The target is acyl carrier protein from a Betaproteobacteria bacterium.

Target sequence: MRIDADLPDLAVYDEIITIFVERLNVTVPSLDADLLASGVLDSLALVELLVQLEGRYGIQIALETLDFDDFRSVAAIAAFIARERANGAKVQPLQ

Starting nanobody, numbered sequentially along the chain: DVQLQASGGGSVQAGGSLRLSCVASQNVEQIYLMGWYRQVPGSQRERVALIYGDLTSYAGSVEGRFTISRDNAKNSIYLQMNNLKPEDSAVYYCRAYDGGIYWGQGTQVTVSS

The two are predicted to dock like this:
């Protein structure tokens, strides 16, 4: 599978930050801040985040196969979303 | 807390131009993500333009017509709106992220056909 090298749109960054602030009640000091090491993104917060991302971007995220490094920062989450949207366009999901 | 004051709205004929200004109570150089949103009554606010450092992003409906910029010396961001259309009529809001989400008061833009 080819991985696109394009950087995500700022609108995706803004959306993710909005979810953190409004739904998770968490502030993010920078797009690259480590959310896992800081404890900001614990397991409960991660589940809520996944629900919000699936609804907002129309993607399906399999918790069982999740690579937690994709959620280490806002920038990583945005890149993950871009990849999942591209994969959905190239490969039809099983229903 | 960040206080934002938006101005520059008004009435203009289709094809005209307006420049919106948003002055921040804190140094805009230290505010990572700022932008402009707009809202028509009865609808959700929509993103118009965002700025983060040297990066900018625009809604597809305004790309090529609108330009967001930042002036650190005046502690402000701007939205230059060219080739305005009746569809651009809305209340425009400035937004900043700085440890939280902060909104300015709206400034009305009205574009006559």

Every structure and change in binding here comes from computation, not experiment.

## Variant 1: Y32P

We begin in the binder's CDR1, where Y32 rests against the target's P29. Replacing it with proline is predicted to weaken binding. The variant has no reliably modelled pose, so we can only suppose that proline's rigid backbone suits this loop poorly. The starting design remains our incumbent, the best so far.

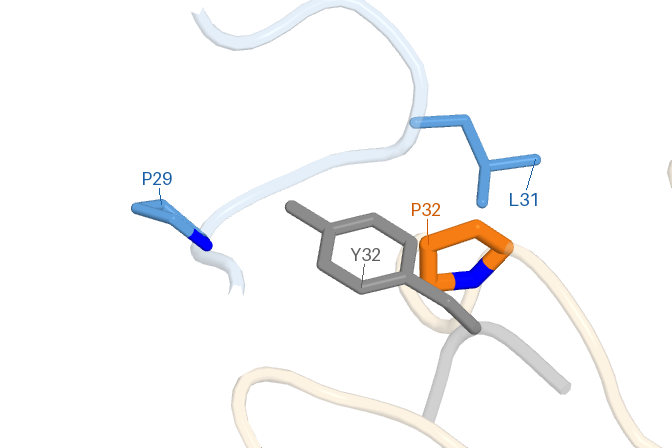
Y32P beside target P29 and L31, with the old side chain gray, the new one orange and target residues blue. The close-ups each come from a single predicted structure, whose polar contacts are dashed; a bond that most other predictions lack is treated as absent in the text.

## Variant 2: L33N+Y52M

Now take two mutations together. Binder L33 touches target D14, while Y52, in CDR2, lies against target L10 and L31. This variant is expected to be a far weaker binder, and no convincing complex emerges. Losing a nonpolar side chain and an aromatic ring may undermine the packing, but we cannot apportion the blame.

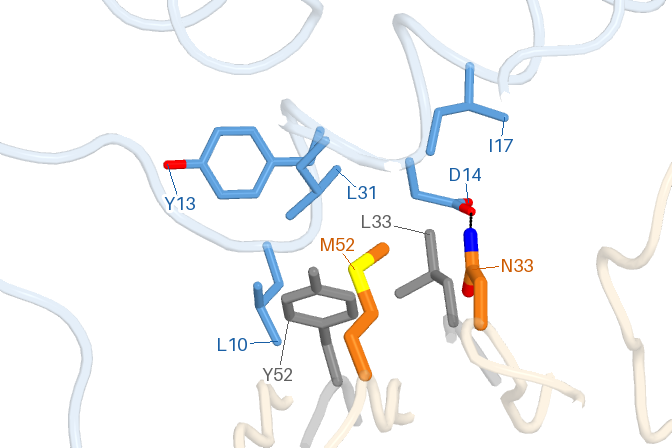
L33N+Y52M with target L10, Y13, D14, I17 and L31.

## Variant 3: I101T

Over in CDR3, I101 leans on T18 and V21 of a target helix. What does threonine do here? It is predicted to weaken binding sharply, leaving no dependable pose to inspect. Threonine is branched like isoleucine but smaller and more polar, so it probably covers this patch less well.

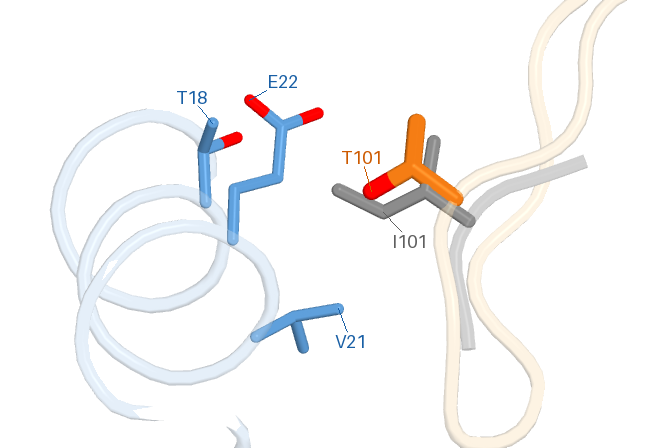
I101T with target T18, V21 and E22.

## Variant 4: Y32Q

Back at binder position 32, glutamine replaces the tyrosine that meets target P29. Predicted binding is essentially unchanged, and we keep the incumbent. The glutamine forms a hydrogen bond to the backbone of P29, which may roughly repay the lost ring contact.

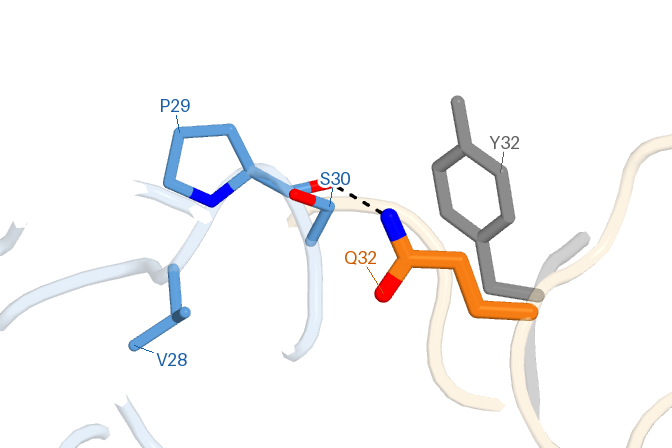
Y32Q with target V28, P29 and S30.

## Variant 5: Y32L

The same tyrosine, against target P29, now becomes leucine. This variant is expected to be a stronger binder. L32 settles against target S30 instead, suggesting that a compact nonpolar side chain fits this stretch of loop better than the ring. We carry Y32L forward in a new incumbent.

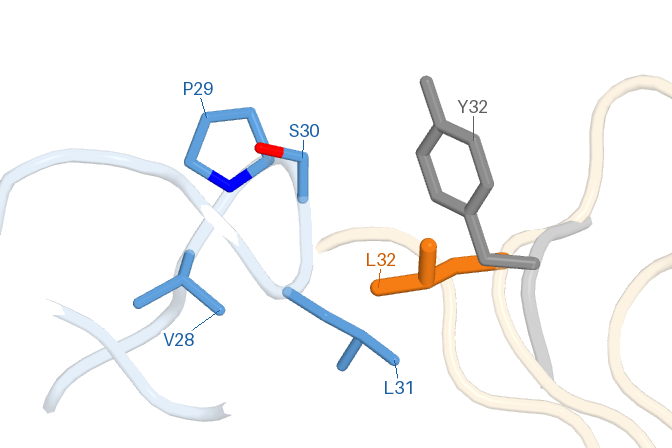
Y32L along the target loop from V28 to L31.

## Variant 6: L33F

Next door, binder L33 touches target D14, and we enlarge it to phenylalanine. The variant is expected to bind about as well as the incumbent. The ring reaches target L10, Y13 and I17 as well as D14, so there appears to be room, but the wider contact brings no evident benefit. Leucine stays.

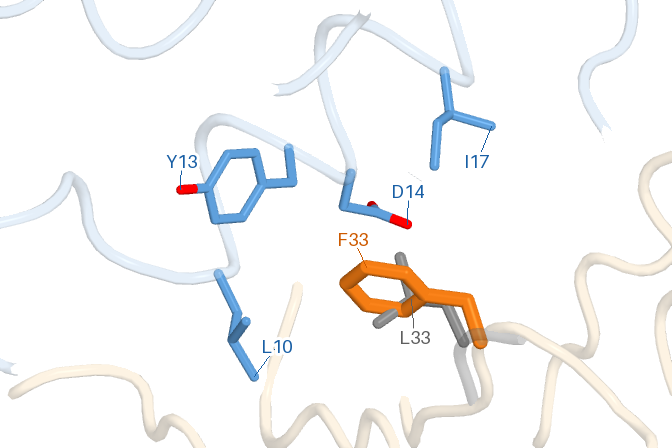
L33F with target L10, Y13, D14 and I17.

## Variant 7: Q30D+L55R

Binder Q30 has no lasting contact with the target, whereas L55, in CDR2, touches target L10. Together, the two mutations are predicted to strengthen binding. D30 still finds no steady partner. R55 keeps the L10 contact, reaches target L7 and donates a hydrogen bond to the backbone of target P8.

Arginine's long stem and polar tip make it the plausible contributor, though neither mutation is tested alone. Both join the incumbent.

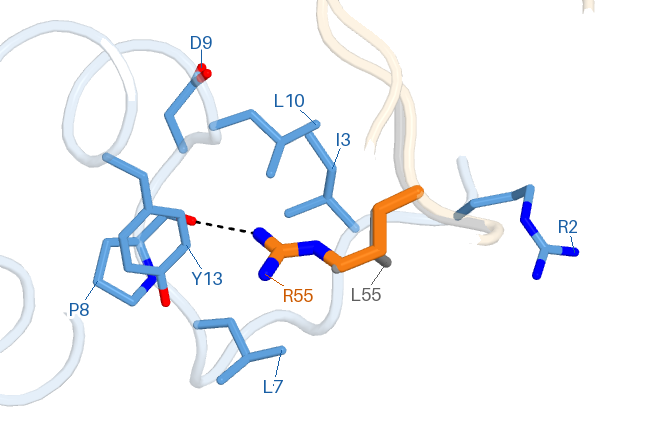
L55R among target residues including L7, P8 and L10.

## Variant 8: I51V+S57M

Still in CDR2, I51 only grazes target L10, while S57 touches L10 and hydrogen-bonds to target D9. With valine and methionine in their places, we expect a weaker binder. V51 remains peripheral. M57 lies against target L10 and A11 without the bond to D9, and binder L50 loses its contact with A11. The missing bond and extra bulk are reasonable suspects, although I51V could contribute. Neither mutation is kept.

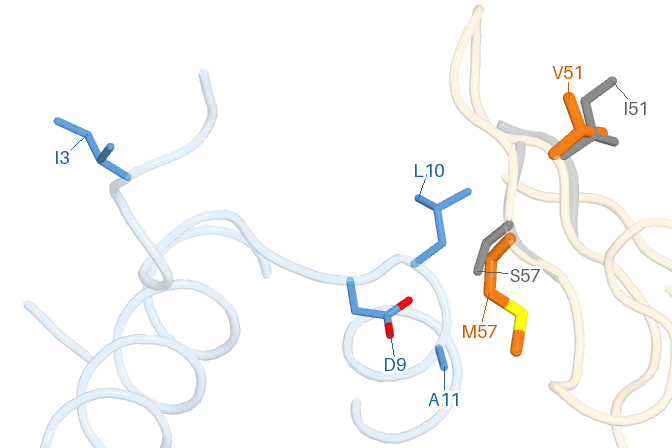
I51V+S57M with target I3, D9, L10 and A11.

## Variant 9: L32W+R55K

Here tryptophan replaces the leucine at target S30, and lysine replaces the arginine spanning target L7, P8 and L10. The pair is predicted to weaken binding greatly and is set aside. W32 contacts target I17, S30 and L31, but K55 retains only L10. Lysine may be unable to match arginine's reach and hydrogen bonding despite sharing its charge, or tryptophan may be too bulky. This variant cannot separate those explanations.

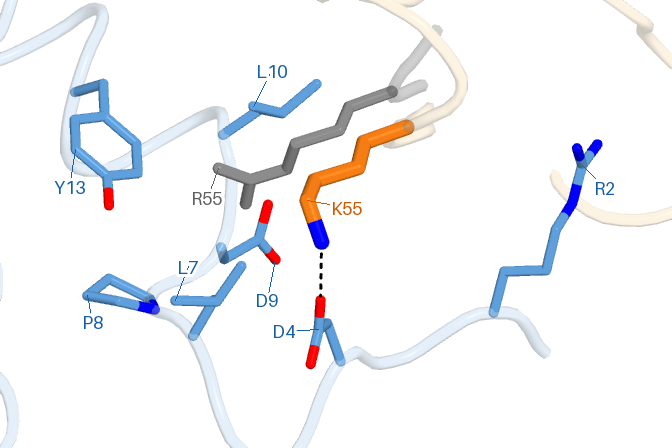
R55K among target residues including L7, P8 and L10.

## Variant 10: Y97F

In CDR3, Y97 nestles against target I17, V21 and V28 and hydrogen-bonds to the V28 backbone. Phenylalanine removes its hydroxyl. The result is expected to be a much weaker binder, with no trustworthy pose. Because the ring is retained, we can infer that the hydroxyl matters, probably by fastening it to the target loop.

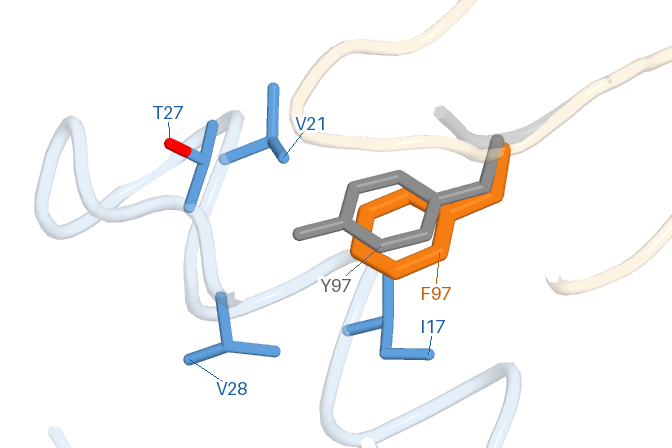
Y97F, overlaid on the incumbent's pose, with target I17, V21, T27 and V28.

## Variant 11: L33G

What if binder L33, which touches target D14, loses its side chain altogether? Glycine is predicted to weaken binding. It makes no persistent contact, although binder Y52 gains contacts with target D14 and I17, including a hydrogen bond to D14. These apparently fail to offset the missing bulk or a more flexible loop, and we keep leucine.

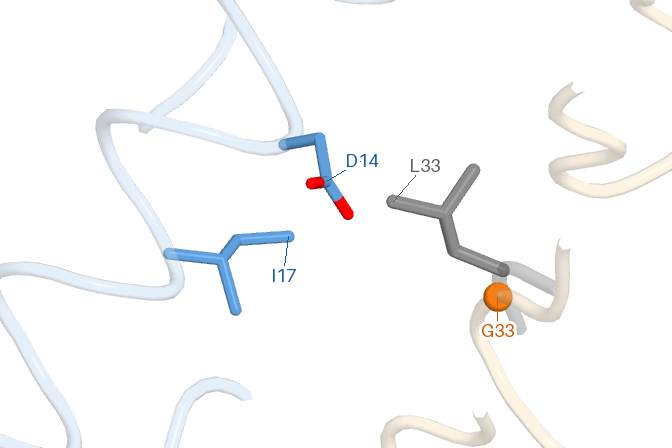
L33G with target D14 and I17.

## Variant 12: G99E

G99, in CDR3, just brushes target T27. Changing it to glutamate leaves predicted binding about where it was. E99 hydrogen-bonds to T27 and touches target P29, but the cost of drawing a charged group partly out of water may cancel the gain. The incumbent stands.

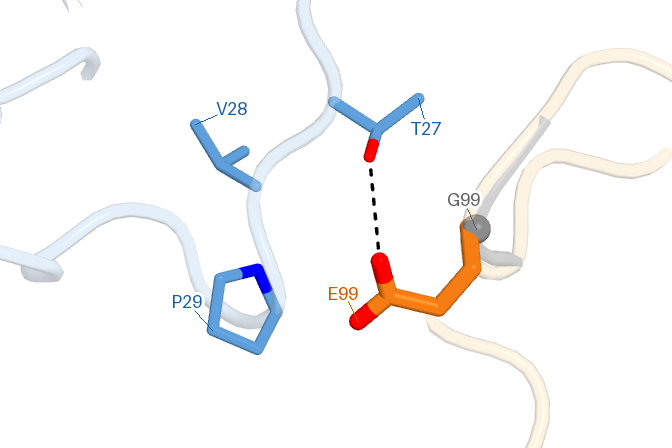
G99E with target T27, V28 and P29.

## Variant 13: I101D

We return to binder I101, lying over target T18 and V21, and put in aspartate. This is expected to be a far weaker binder, again without a reliable pose. As with threonine, the likely problem is lost nonpolar surface, here perhaps compounded by a negative charge facing an acidic helix.

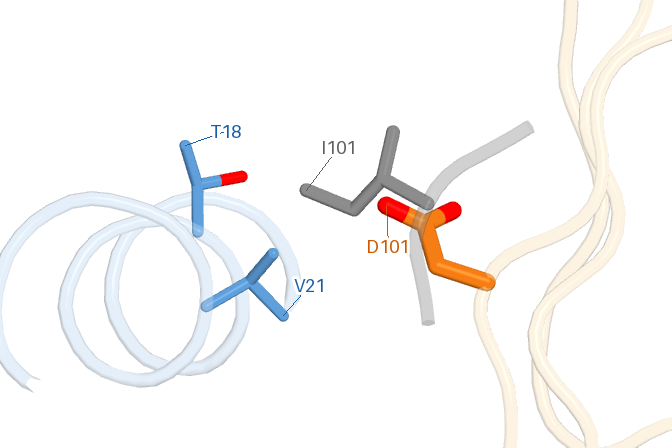
I101D with target T18 and V21.

## Variant 14: Y52R

Binder Y52 lies against target L10 and L31, and now becomes arginine. The mutation is predicted to strengthen binding, giving us a new incumbent. R52 touches the same leucines. Elsewhere, binder L33 gains contact with target L10, and binder I101 loses target T18. These shifts do not clearly explain the improvement. A positive charge may suit this acidic target, but R52 forms no modelled salt bridge.

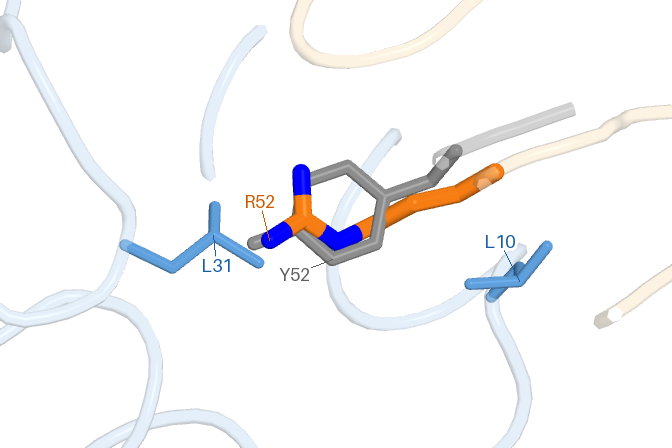
Y52R with target L10 and L31.

## Variant 15: Y97R

In this incumbent, Y97 contacts target I17 and V28 and still bonds to the V28 backbone. Arginine here is predicted to weaken binding severely. R97 makes a salt bridge to target D14, touches I17 and T18, and hydrogen-bonds to T18, but it abandons V28. Meanwhile, binder R47 loses its contact and salt bridge with D14, and binder R95 loses its bond to T18. The newcomer seems to compete for partners already engaged while giving up the hold on the loop. Tyrosine stays.

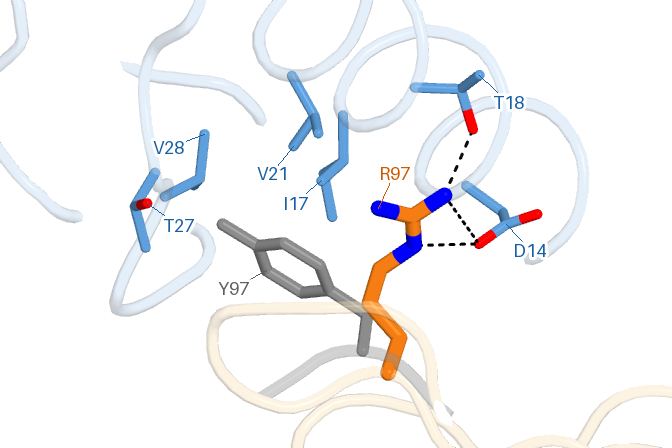
Y97R among target residues including D14, I17, T18 and V28.

## Variant 16: S57E

Binder S57, which bonds to target D9 and touches L10, changes to glutamate. We expect this variant to be a weaker binder. E57 touches both residues and hydrogen-bonds to the target backbone at L10 and A11, but its negative charge sits close to that of D9. Binder L33 also loses its L10 contact. Trading the bond to D9 for repulsion probably outweighs the new bonds.

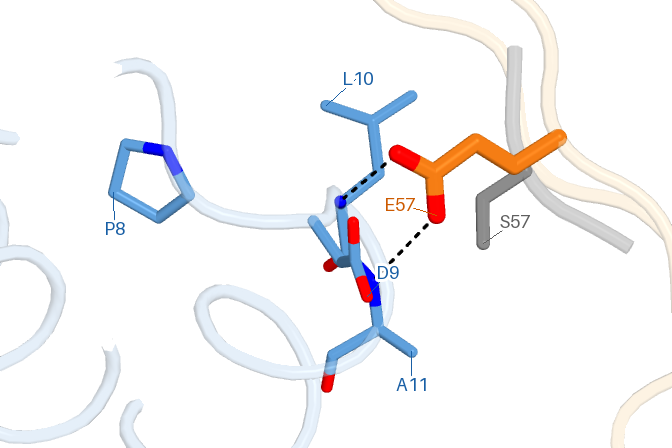
S57E with target P8, D9, L10 and A11.

## Variant 17: L33S+R52F

The incumbent's L33 touches target L10 and D14, and its R52 touches target L10 and L31. Substituting serine and phenylalanine is predicted to weaken binding substantially. S33 scarcely reaches D14, while F52 spreads across target L10, Y13, D14, I17 and L31. Binder I101 regains target T18, and binder L50 loses target A11. Less bulk at 33 and the lost charge at 52 could each be responsible, despite the ring's broad contact.

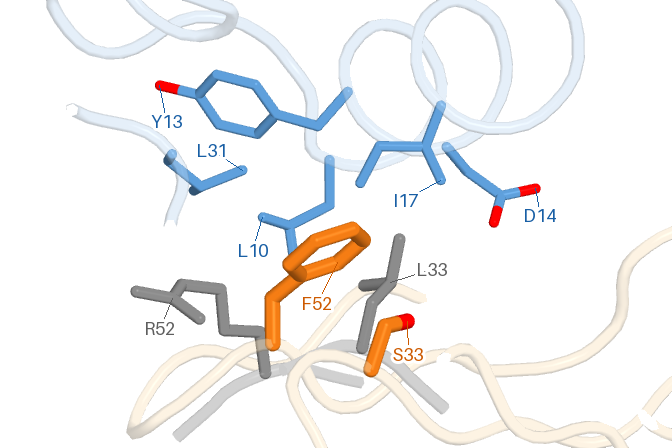
L33S+R52F with target L10, Y13, D14, I17 and L31.

## Variant 18: S57A

Alanine takes the hydroxyl off binder S57, the residue that bonds to target D9 and rests on L10. The variant is expected to be a weaker binder and is not kept. A57 preserves the L10 contact but loses the hydrogen bond. With no added bulk or charge to blame, this points to the bond to D9, which methionine and glutamate also give up.

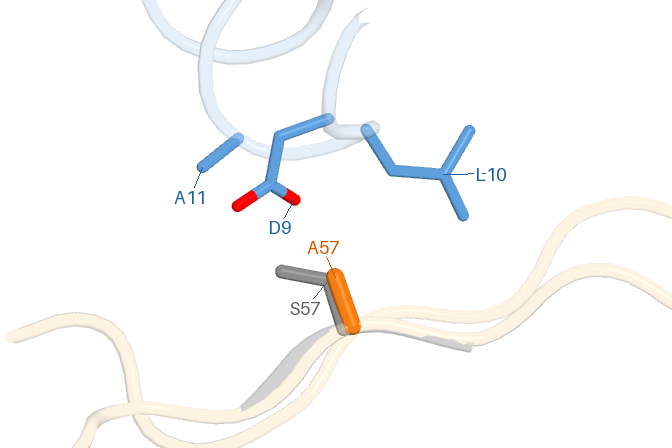
S57A with target D9, L10 and A11.

## What the target wants

The best design overall is variant 14, carrying Q30D+Y32L+Y52R+L55R. It is expected to be a far stronger binder than the starting nanobody, and its interface is modelled with confidence.

Final sequence: DVQLQASGGGSVQAGGSLRLSCVASQNVEDILLMGWYRQVPGSQRERVALIRGDRTSYAGSVEGRFTISRDNAKNSIYLQMNNLKPEDSAVYYCRAYDGGIYWGQGTQVTVSS

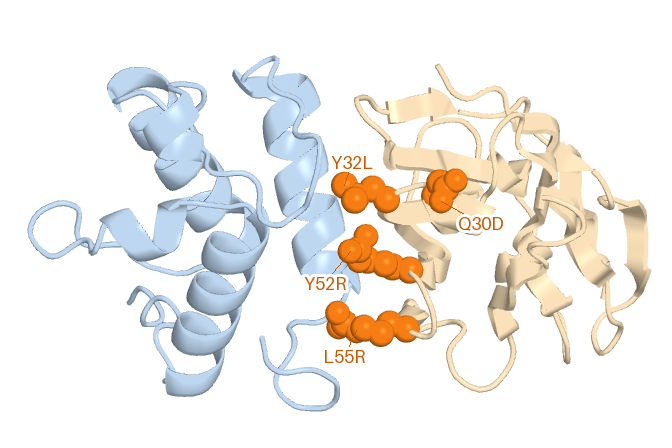
The final complex, with the target pale blue, the binder pale orange and the side chains of Q30D+Y32L+Y52R+L55R as orange spheres.

The predictions favor a binder that meets the target's acidic helix with positive and polar groups. Binder R47 forms salt bridges to target D14 and E15, R95 pairs with D14 and bonds to T18, and Y37 bonds to D14, with binder L50 packed alongside. None of these is mutated here, so their importance is inferred from the modelled contacts.

Around that center, the predictions favor specific hydrogen bonds to the target's loops: tyrosine at binder position 97 for the V28 backbone, serine at 57 for D9, and probably arginine at 55 for the P8 backbone. They also favor arginine at 52 over target L10 and L31, leucine at 32 against target S30 and L31, leucine or phenylalanine at 33, and nonpolar isoleucine at 101 against target V21.

On the binder, they argue against proline at 32, glycine at 33, small polar or acidic residues at 101, a negative charge at 57, and removing the hydroxyl at 57 or 97. Extra contacts alone are a poor guide to predicted binding, especially when they come at the expense of an existing hydrogen bond or salt bridge.